Interviewer: The target is a helitron helicase-like domain-containing protein from Boletales.

Target sequence: MEHIARWKAIPEQTVIATGTNIYIPQIIYQPYTEADRVRYIEKANLKEPILFVTSHPDQWGVSLDDALKAKLRDLHGRDDHMFEDCGPSVSIRLQWPGYRSWTKQIPTMDFKSPKCPITKAKLAKNVANCVKRFIEEKGPGRMEMEGDRSWRVGPRYIRLEDLMLVSLHHISKGSWQPQLRLRTPLSEILQRRTPHVPPPGI

Starting minibinder: MNKEVAIKILKKFLKDLKKAKSWKELFLALEQFFDDLQKNELPEVYDFFDEQVYDIGEKIKDVADQINELIKRVEEYIKELEQ

This is the structural model for those sequences.
């Protein structure tokens, strides 16, 4: 339950700072069976979330586009090693509204000589690449499930360039889930649709 | 779910597990399995195995790290004897 409180606290705290932070409203991942929830959540000793905070300017979150381009000079703790006590890879989970559960593994080690844990900057890049892959895979199609169509991804909808990575949360033993916020106002994103044909109804 | 694709991926994973002779081969087999499941949109299979496989991978990495530490200690000891 502590990890749920940590997840919920991020949107609450950042709303105070800007008043315009709109988060992608994800459901927190959990294993399907009660036995697996006990084993991989309750008994897993889940870690504190990893926070992505910058200076110059001071802000909560890094642009996913900047993370992909390694433009993270002002990221606090950018060269800190992540996942030192983890297995060789972790799952990044996206529970995007209107889409099926999506996951991809990222490595916890760099293949440099000598091998070392990935840095926070490299982690941000890997998470950004996961979100990029998700948008590329789902963008050509319609949303997979009923829901608020405001969260649709694609070239005329939410793009990678619209997104900020705020935090990465340890939500089960092998799984981490990012809190993502919009840097582009949702009203501006909704105006991208051309021709003006409403999406199929909810 | 496409059961035929799922069975093919599971059989490949099983083969890779049975033939792996090193920690590296085992880690590659684990990585490939989840990549195949993600690419083929098999989240039910992914979810069934991923936490257990993560657990196994963590233990294997711990053992591999201890072996690497032993290698370093042996190399240092040989150097001392050669002086």
């Amino acid at each position: 339950m502590e990890h749920i409180a940590r997840w919920k606290a991020i949107p609450e705290q950042t709303v105070i700072a800007t008043g315009t932070n709109i988060y992608i409203p994800q459901i927190i991942y959990q294993p399907y069976t009660e036995a697996d929830r006990v084993r991989y959540i309750e008994k897993a000793n889940l870690k504190e979330p990893i926070l992505f905070v910058t200076s110059h300017p001071d802000q909560w979150g890094v642009s996913l586009d900047d993370a992909l381009k390694a433009k993270l000079r002002d990221l606090h703790g950018r060269d800190d090693h992540m996942f030192e006590d983890c297995g060789p890879s972790v799952s990044i989970r996206l529970q995007w509204p209107g889409y099926r559960s999506w996951t991809k593994q990222i490595p916890t080690m760099d293949f440099k000589s000598p091998k070392c844990p990935i840095t926070k900057a490299k982690l941000a890049k890997n998470v950004a690449n996961c979100v990029k892959r998700f948008i590329e895979e789902k963008g050509p199609g319609r949303m997979e499930m009923e829901g608020d169509r405001s969260w649709r991804v694609g070239p005329r909808y939410i793009r990678l360039e619209d997104l900020m990575l705020v935090s990465l949360h340890h939500i089960s033993k092998g799984s981490w889930q990012p809190q993502l916020r919009l840097r582009t106002p949702l009203s501006e994103i909704l105006q991208r649709r051309t021709p003006h044909v409403p999406p199929p109804g909810i | 779910m496409n059961k035929e694709v799922a069975i093919k991926i599971l059989k490949k994973f099983l083969k890779d597990l049975k033939k792996a002779k090193s920690w590296k081969e085992l880690f590659l087999a684990l990585e490939q399995f989840f990549d195949d499941l993600q690419k083929n949109e098999l989240p039910e299979v992914y979810d069934f195995f991923d936490e257990q496989v993560y657990d196994i991978g963590e233990k294997i990495k711990d053992v591999a790290d201890q072996i690497n530490e032993l290698i370093k200690r042996v190399e240092e000891y040989i150097k001392e004897l050669e002086q």

Designer: All structures and outcomes here are computed, with each effect judged from a predicted interface rather than measured.

Interviewer: In the binder's third helix, E58 lies against target G87 and forms a salt bridge with K173. What does E58K do?

Designer: It is predicted to be helpful and becomes the working design. The lysine rests along target D85, C86 and G87 and pairs with D85. A positive charge probably suits this acidic spot on the loop.

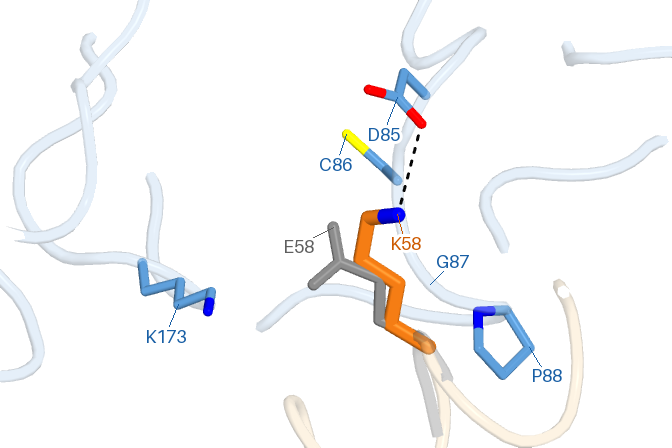
E58K beside target D85, G87 and K173, with the old side chain gray, the new one orange and target residues blue. In every panel, a dashed line is a polar contact in that particular model; the discussion ignores those that don't recur across predictions.

Interviewer: And K58W, replacing that partner of target D85?

Designer: A large predicted loss, so lysine stays. The model cannot place this binder with confidence. Tryptophan has no charge and may be too bulky here.

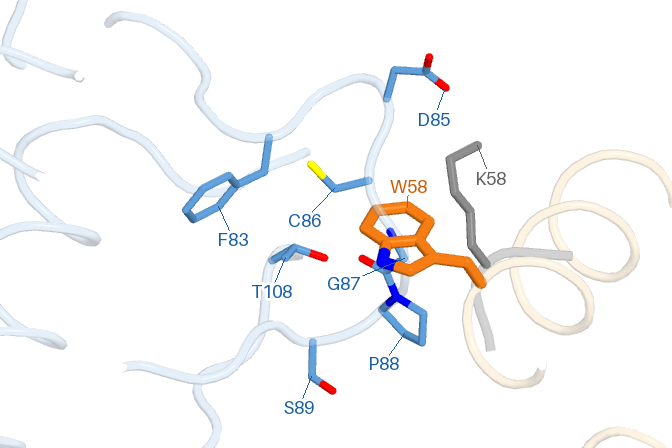
K58W laid onto the earlier design's pose, near target D85, C86 and G87.

Interviewer: Binder Y46 hydrogen-bonds to target S91 and Q105 and leans on T103, while I60 has no steady contact. How does Y46S/I60L fare?

Designer: It is far more likely to bind, by the model, and both substitutions are kept. Serine only grazes the target and L60 stays out of contact, but binder D47 gains a backbone hydrogen bond with target Y32, and F48 settles against that tyrosine. Removing the ring may let the helix seat better, though this design cannot separate the two changes.

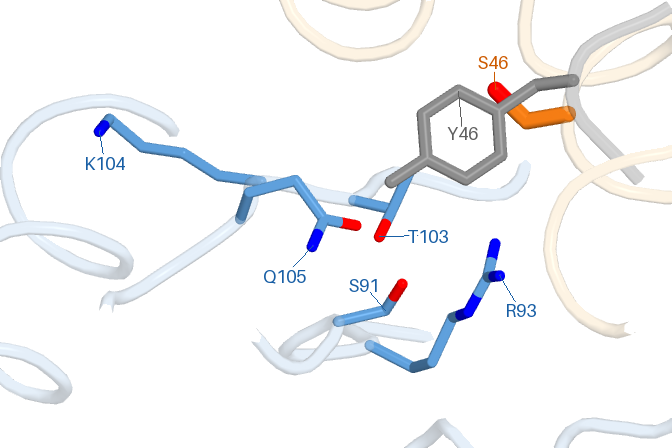
Y46S near target S91, R93, T103 and Q105.

Interviewer: Binder D55 touches target Y40 and pairs with K173. What about D55E?

Designer: That is predicted to be harmless, but it is not adopted. The longer acid keeps the salt bridge and adds a hydrogen bond to Y40, so either length seems to fit.

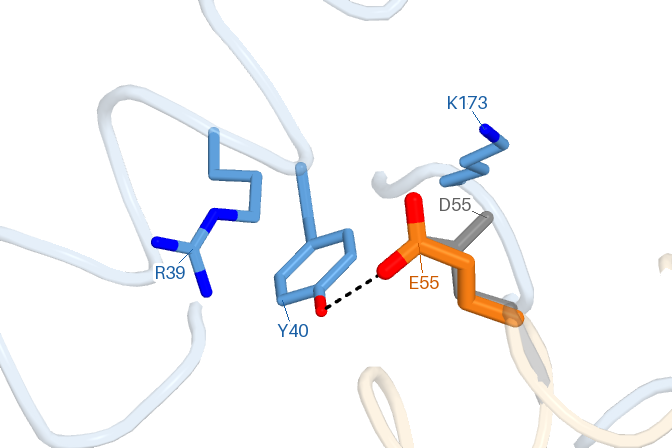
D55E with target R39, Y40 and K173.

Interviewer: In the binder's second helix, Q38 rests on target K104. How about Q38E?

Designer: The prediction hardly moves, and glutamine stays. Glutamate forms a salt bridge with K104 and a hydrogen bond to the target backbone at Q105. Binder E51 meanwhile loses its salt bridge with target R93, which may offset the additions.

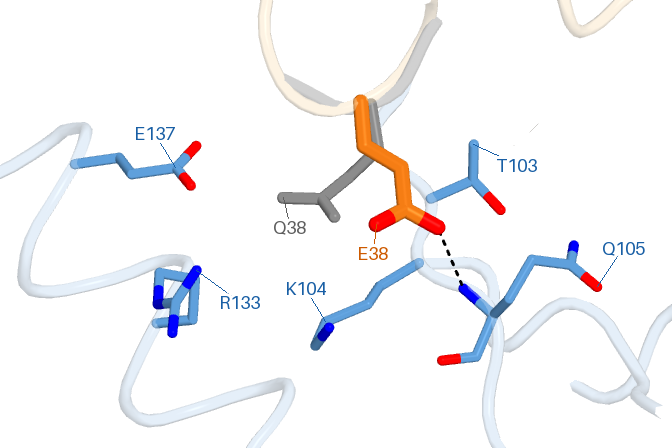
Q38E with target K104 and Q105.

Interviewer: Binder D47 has that backbone bond to target Y32 and a salt bridge with R93. What happens with D47P?

Designer: It is predicted to be very damaging and is dropped. Proline touches target Y29 and Y32, but both polar links disappear. With no charge and no backbone amide hydrogen, it is probably a poor stand-in, and it may also distort the helix.

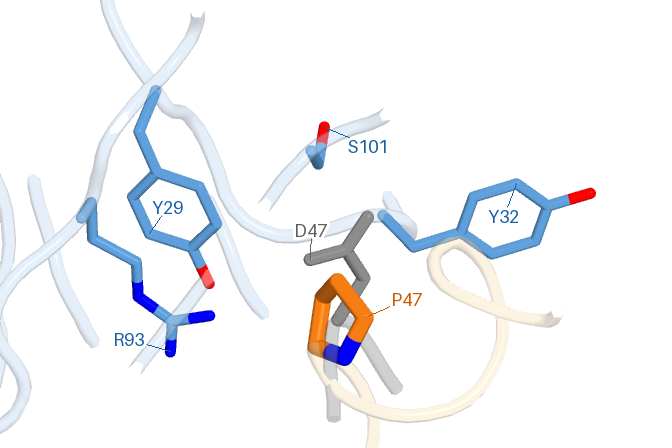
D47P among target Y29, Y32 and R93.

Interviewer: Binder E51 sits against target P31 and Y40 and pairs with R93. It also hydrogen-bonds to S172, S175 and the backbone of K173 and G174. What does E51Y give?

Designer: A large predicted loss, leaving glutamate in place. Tyrosine bonds to target Y29 and S172 but gives up the other polar links, and binder D47 and F48 lose their hold on Y32. A hydroxyl on a big ring apparently cannot replace a carboxylate here.

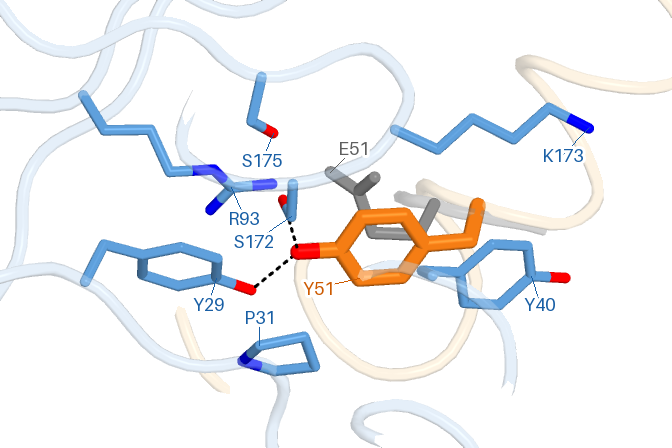
E51Y with target Y29, Y40, S172 and S175.

Interviewer: Binder D50 pairs with target R93, and K58 with D85. What comes of D50N/K58R?

Designer: Together they are predicted to be tolerated, without improving on the working design, so neither is kept. Asparagine hydrogen-bonds to target S91 and R93, while arginine leaves D85 and lies near the like-charged K173. New hydrogen bonds, including one from binder S46 to R93, may make up for the lost salt bridges.

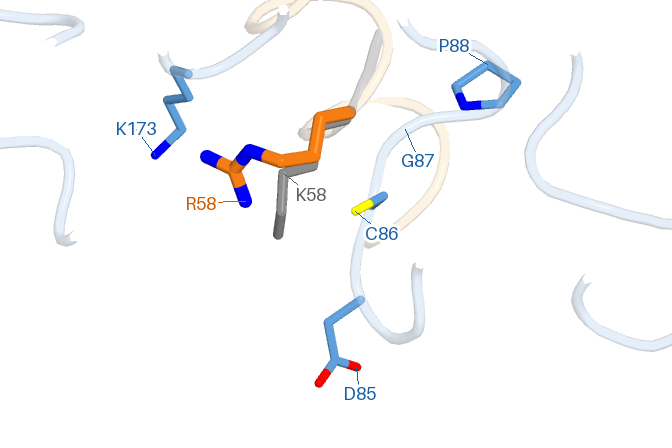
K58R near target D85, G87 and K173.

Interviewer: With binder D50 still paired to target R93, and Q52 just brushing Y40, what about D50Y/Q52R?

Designer: The pair is predicted to be harmful and is set aside. Tyrosine reaches target S91, Q105 and G174, but R93 loses its salt bridges with binder D50 and E51. The new arginine pairs with target D36 yet sits close to positive R39. Either substitution could be responsible.

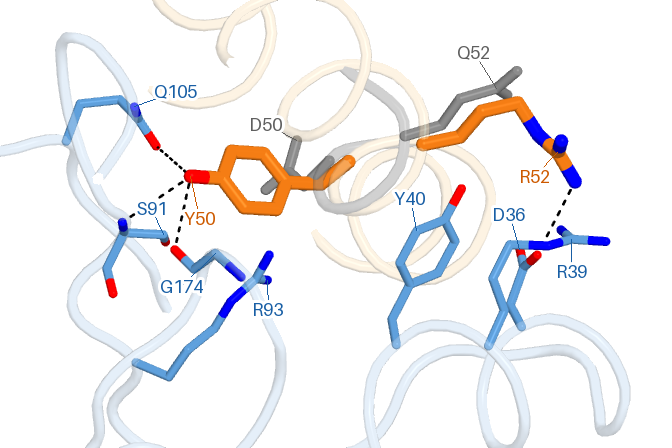
D50Y/Q52R with target D36, R39, S91, R93 and Q105.

Interviewer: Back at binder E51, with its hydrogen bonds along target S172 to S175, what does E51K do?

Designer: The binder is far less likely to bind, by the model, and no reliable arrangement emerges, so E51 stays. Lysine cannot accept those hydrogen bonds, and its charge would presumably be unwelcome near target R93.

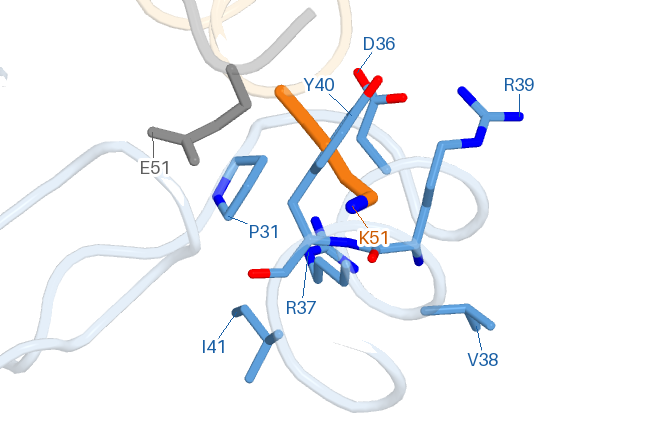
E51K laid onto the earlier design's pose, near target P31, D36 and Y40.

Interviewer: Binder F34, in the second helix, lies against target Q105. And F34Y?

Designer: It is predicted to be neutral and is not carried forward. The ring still rests on Q105, and the added hydroxyl finds no evident partner.

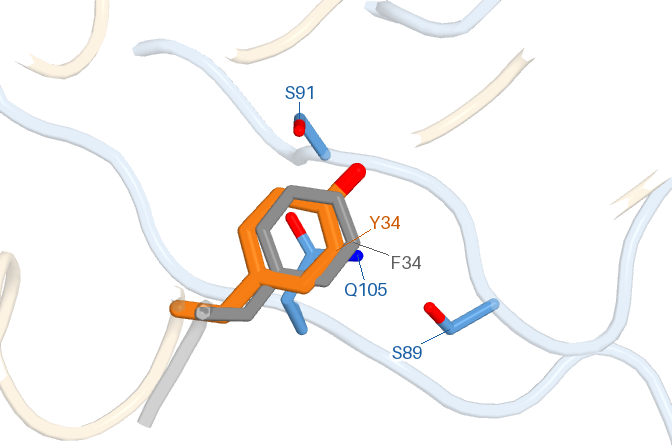
F34Y with target S89, S91 and Q105.

Interviewer: What about E51M, putting a flexible, nonpolar chain where the binder's glutamate meets target R93 and S172 to S175?

Designer: The model predicts serious damage, and the working design stands. Methionine touches only target Y40, and binder D47 and F48 again come away from Y32. Since tyrosine, lysine and methionine all fare badly, the position seems to need the acid's charge and hydrogen bonding.

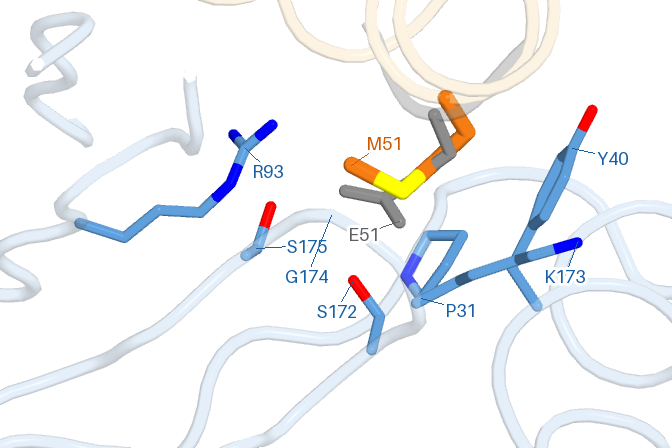
E51M with target Y40, R93, S172 and S175.

Interviewer: Binder F48 lies against target Y32 and T33. How does F48R do?

Designer: It is predicted to be advantageous and joins the working design. Arginine lets go of T33 but stays against Y32 and hydrogen-bonds to it. Its long chain and flat, polar tip probably suit a tyrosine better than a plain ring does.

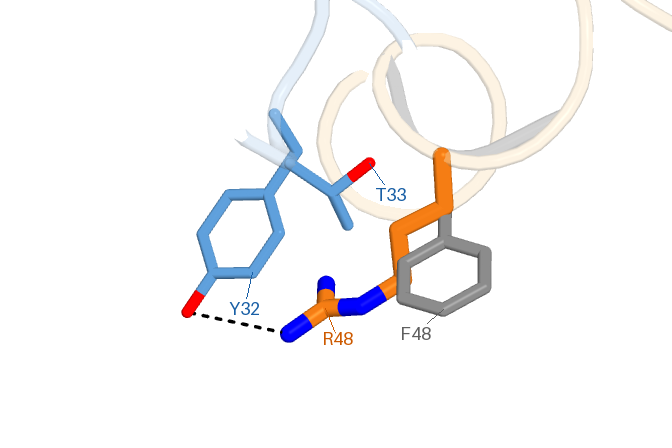
F48R with target Y32 and T33.

Interviewer: Binder K61 lies across target G87 and P88. What follows from K61F?

Designer: A large predicted loss, so lysine remains. The ring keeps those contacts and adds target M109, but elsewhere binder Q38 leaves K104, D47 loses its backbone bond to Y32, and E51 no longer rests on S172. A rigid ring may shift the whole binder.

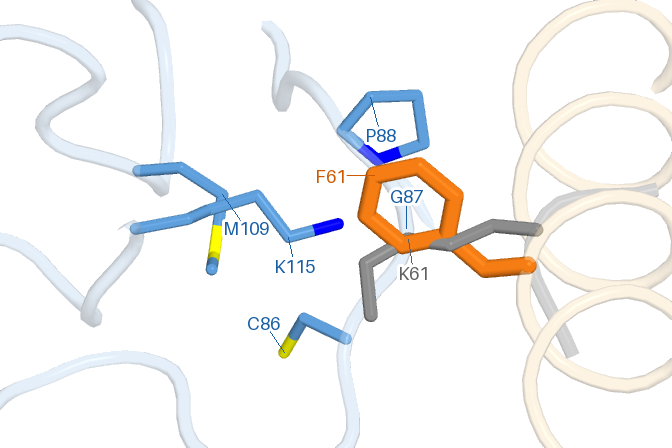
K61F with target G87, P88 and M109.

Interviewer: Binder S46 only skims target Y29, R93 and T103. What if S46Y restores the original residue?

Designer: That is predicted to be harmful, and serine is retained. Tyrosine regains its hydrogen bonds to target S91 and Q105, but the backbone bond from binder D47 to Y32 goes, and D50 and E51 lose some packing. This suggests that the small side chain contributed to the earlier gain. I60L has no test of its own.

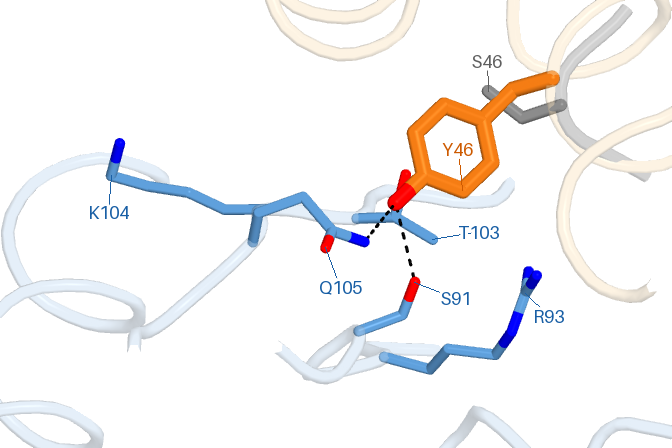
S46Y with target S91, T103 and Q105.

Interviewer: Binder Y54 nestles against target G87, S89, K173 and G174, and hydrogen-bonds to the G87 backbone. What about Y54A?

Designer: Binding becomes much less likely, by the model, which finds no dependable placement. Tyrosine stays. Its ring probably fills the space between those two target loops, which alanine cannot span.

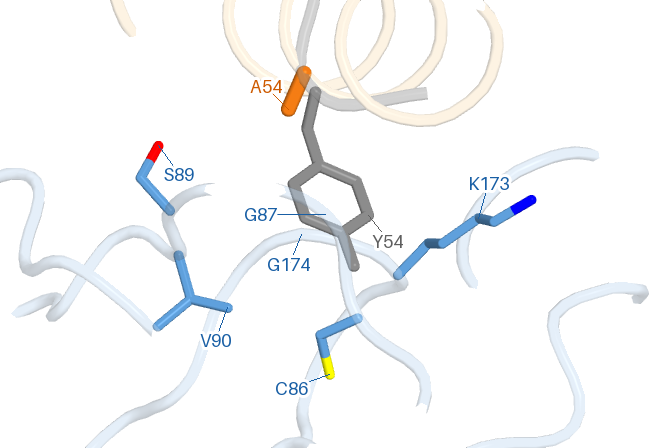
Y54A with target G87, S89, K173 and G174.

Interviewer: Which design comes out best overall?

Designer: The one carrying Y46S/F48R/E58K/I60L. It has a confidently modelled interface and is far more likely to bind than the starting design, by the model.

Final sequence: MNKEVAIKILKKFLKDLKKAKSWKELFLALEQFFDDLQKNELPEVSDRFDEQVYDIGKKLKDVADQINELIKRVEEYIKELEQ

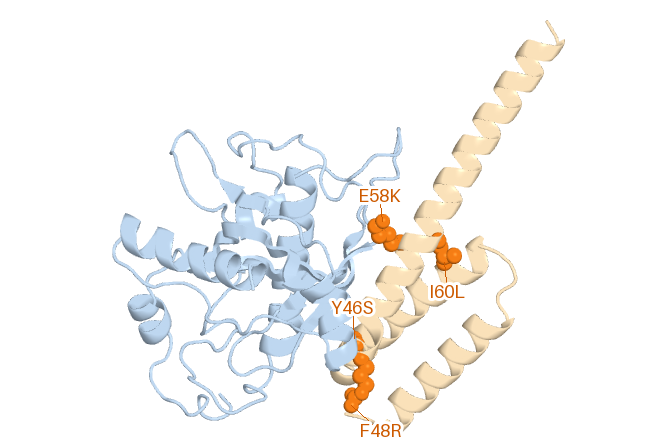
The final complex, with the target pale blue, the binder pale orange and side chains that differ from the start as orange spheres.

Interviewer: What does this target want from a binder?

Designer: The predictions favor an interface carried by the binder's third helix. It needs glutamate at 51 to hydrogen-bond with target S172 to S175, and tyrosine at 54 between target G87 and G174. Around target Y32, they favor a small residue at binder position 46, aspartate at 47 with its backbone free to bond, and arginine at 48. Along the target's D85 to P88 loop, lysine suits binder positions 58 and 61.

There is more freedom elsewhere in the binder: either acid at 55, glutamine or glutamate at 38, and phenylalanine or tyrosine at 34. The predictions argue against losing the acid at 51 or the ring at 54, against proline at 47, and against the aromatics tried at 46, 58 and 61. Extra local contacts bring no predicted benefit when they cost the backbone bond to target Y32.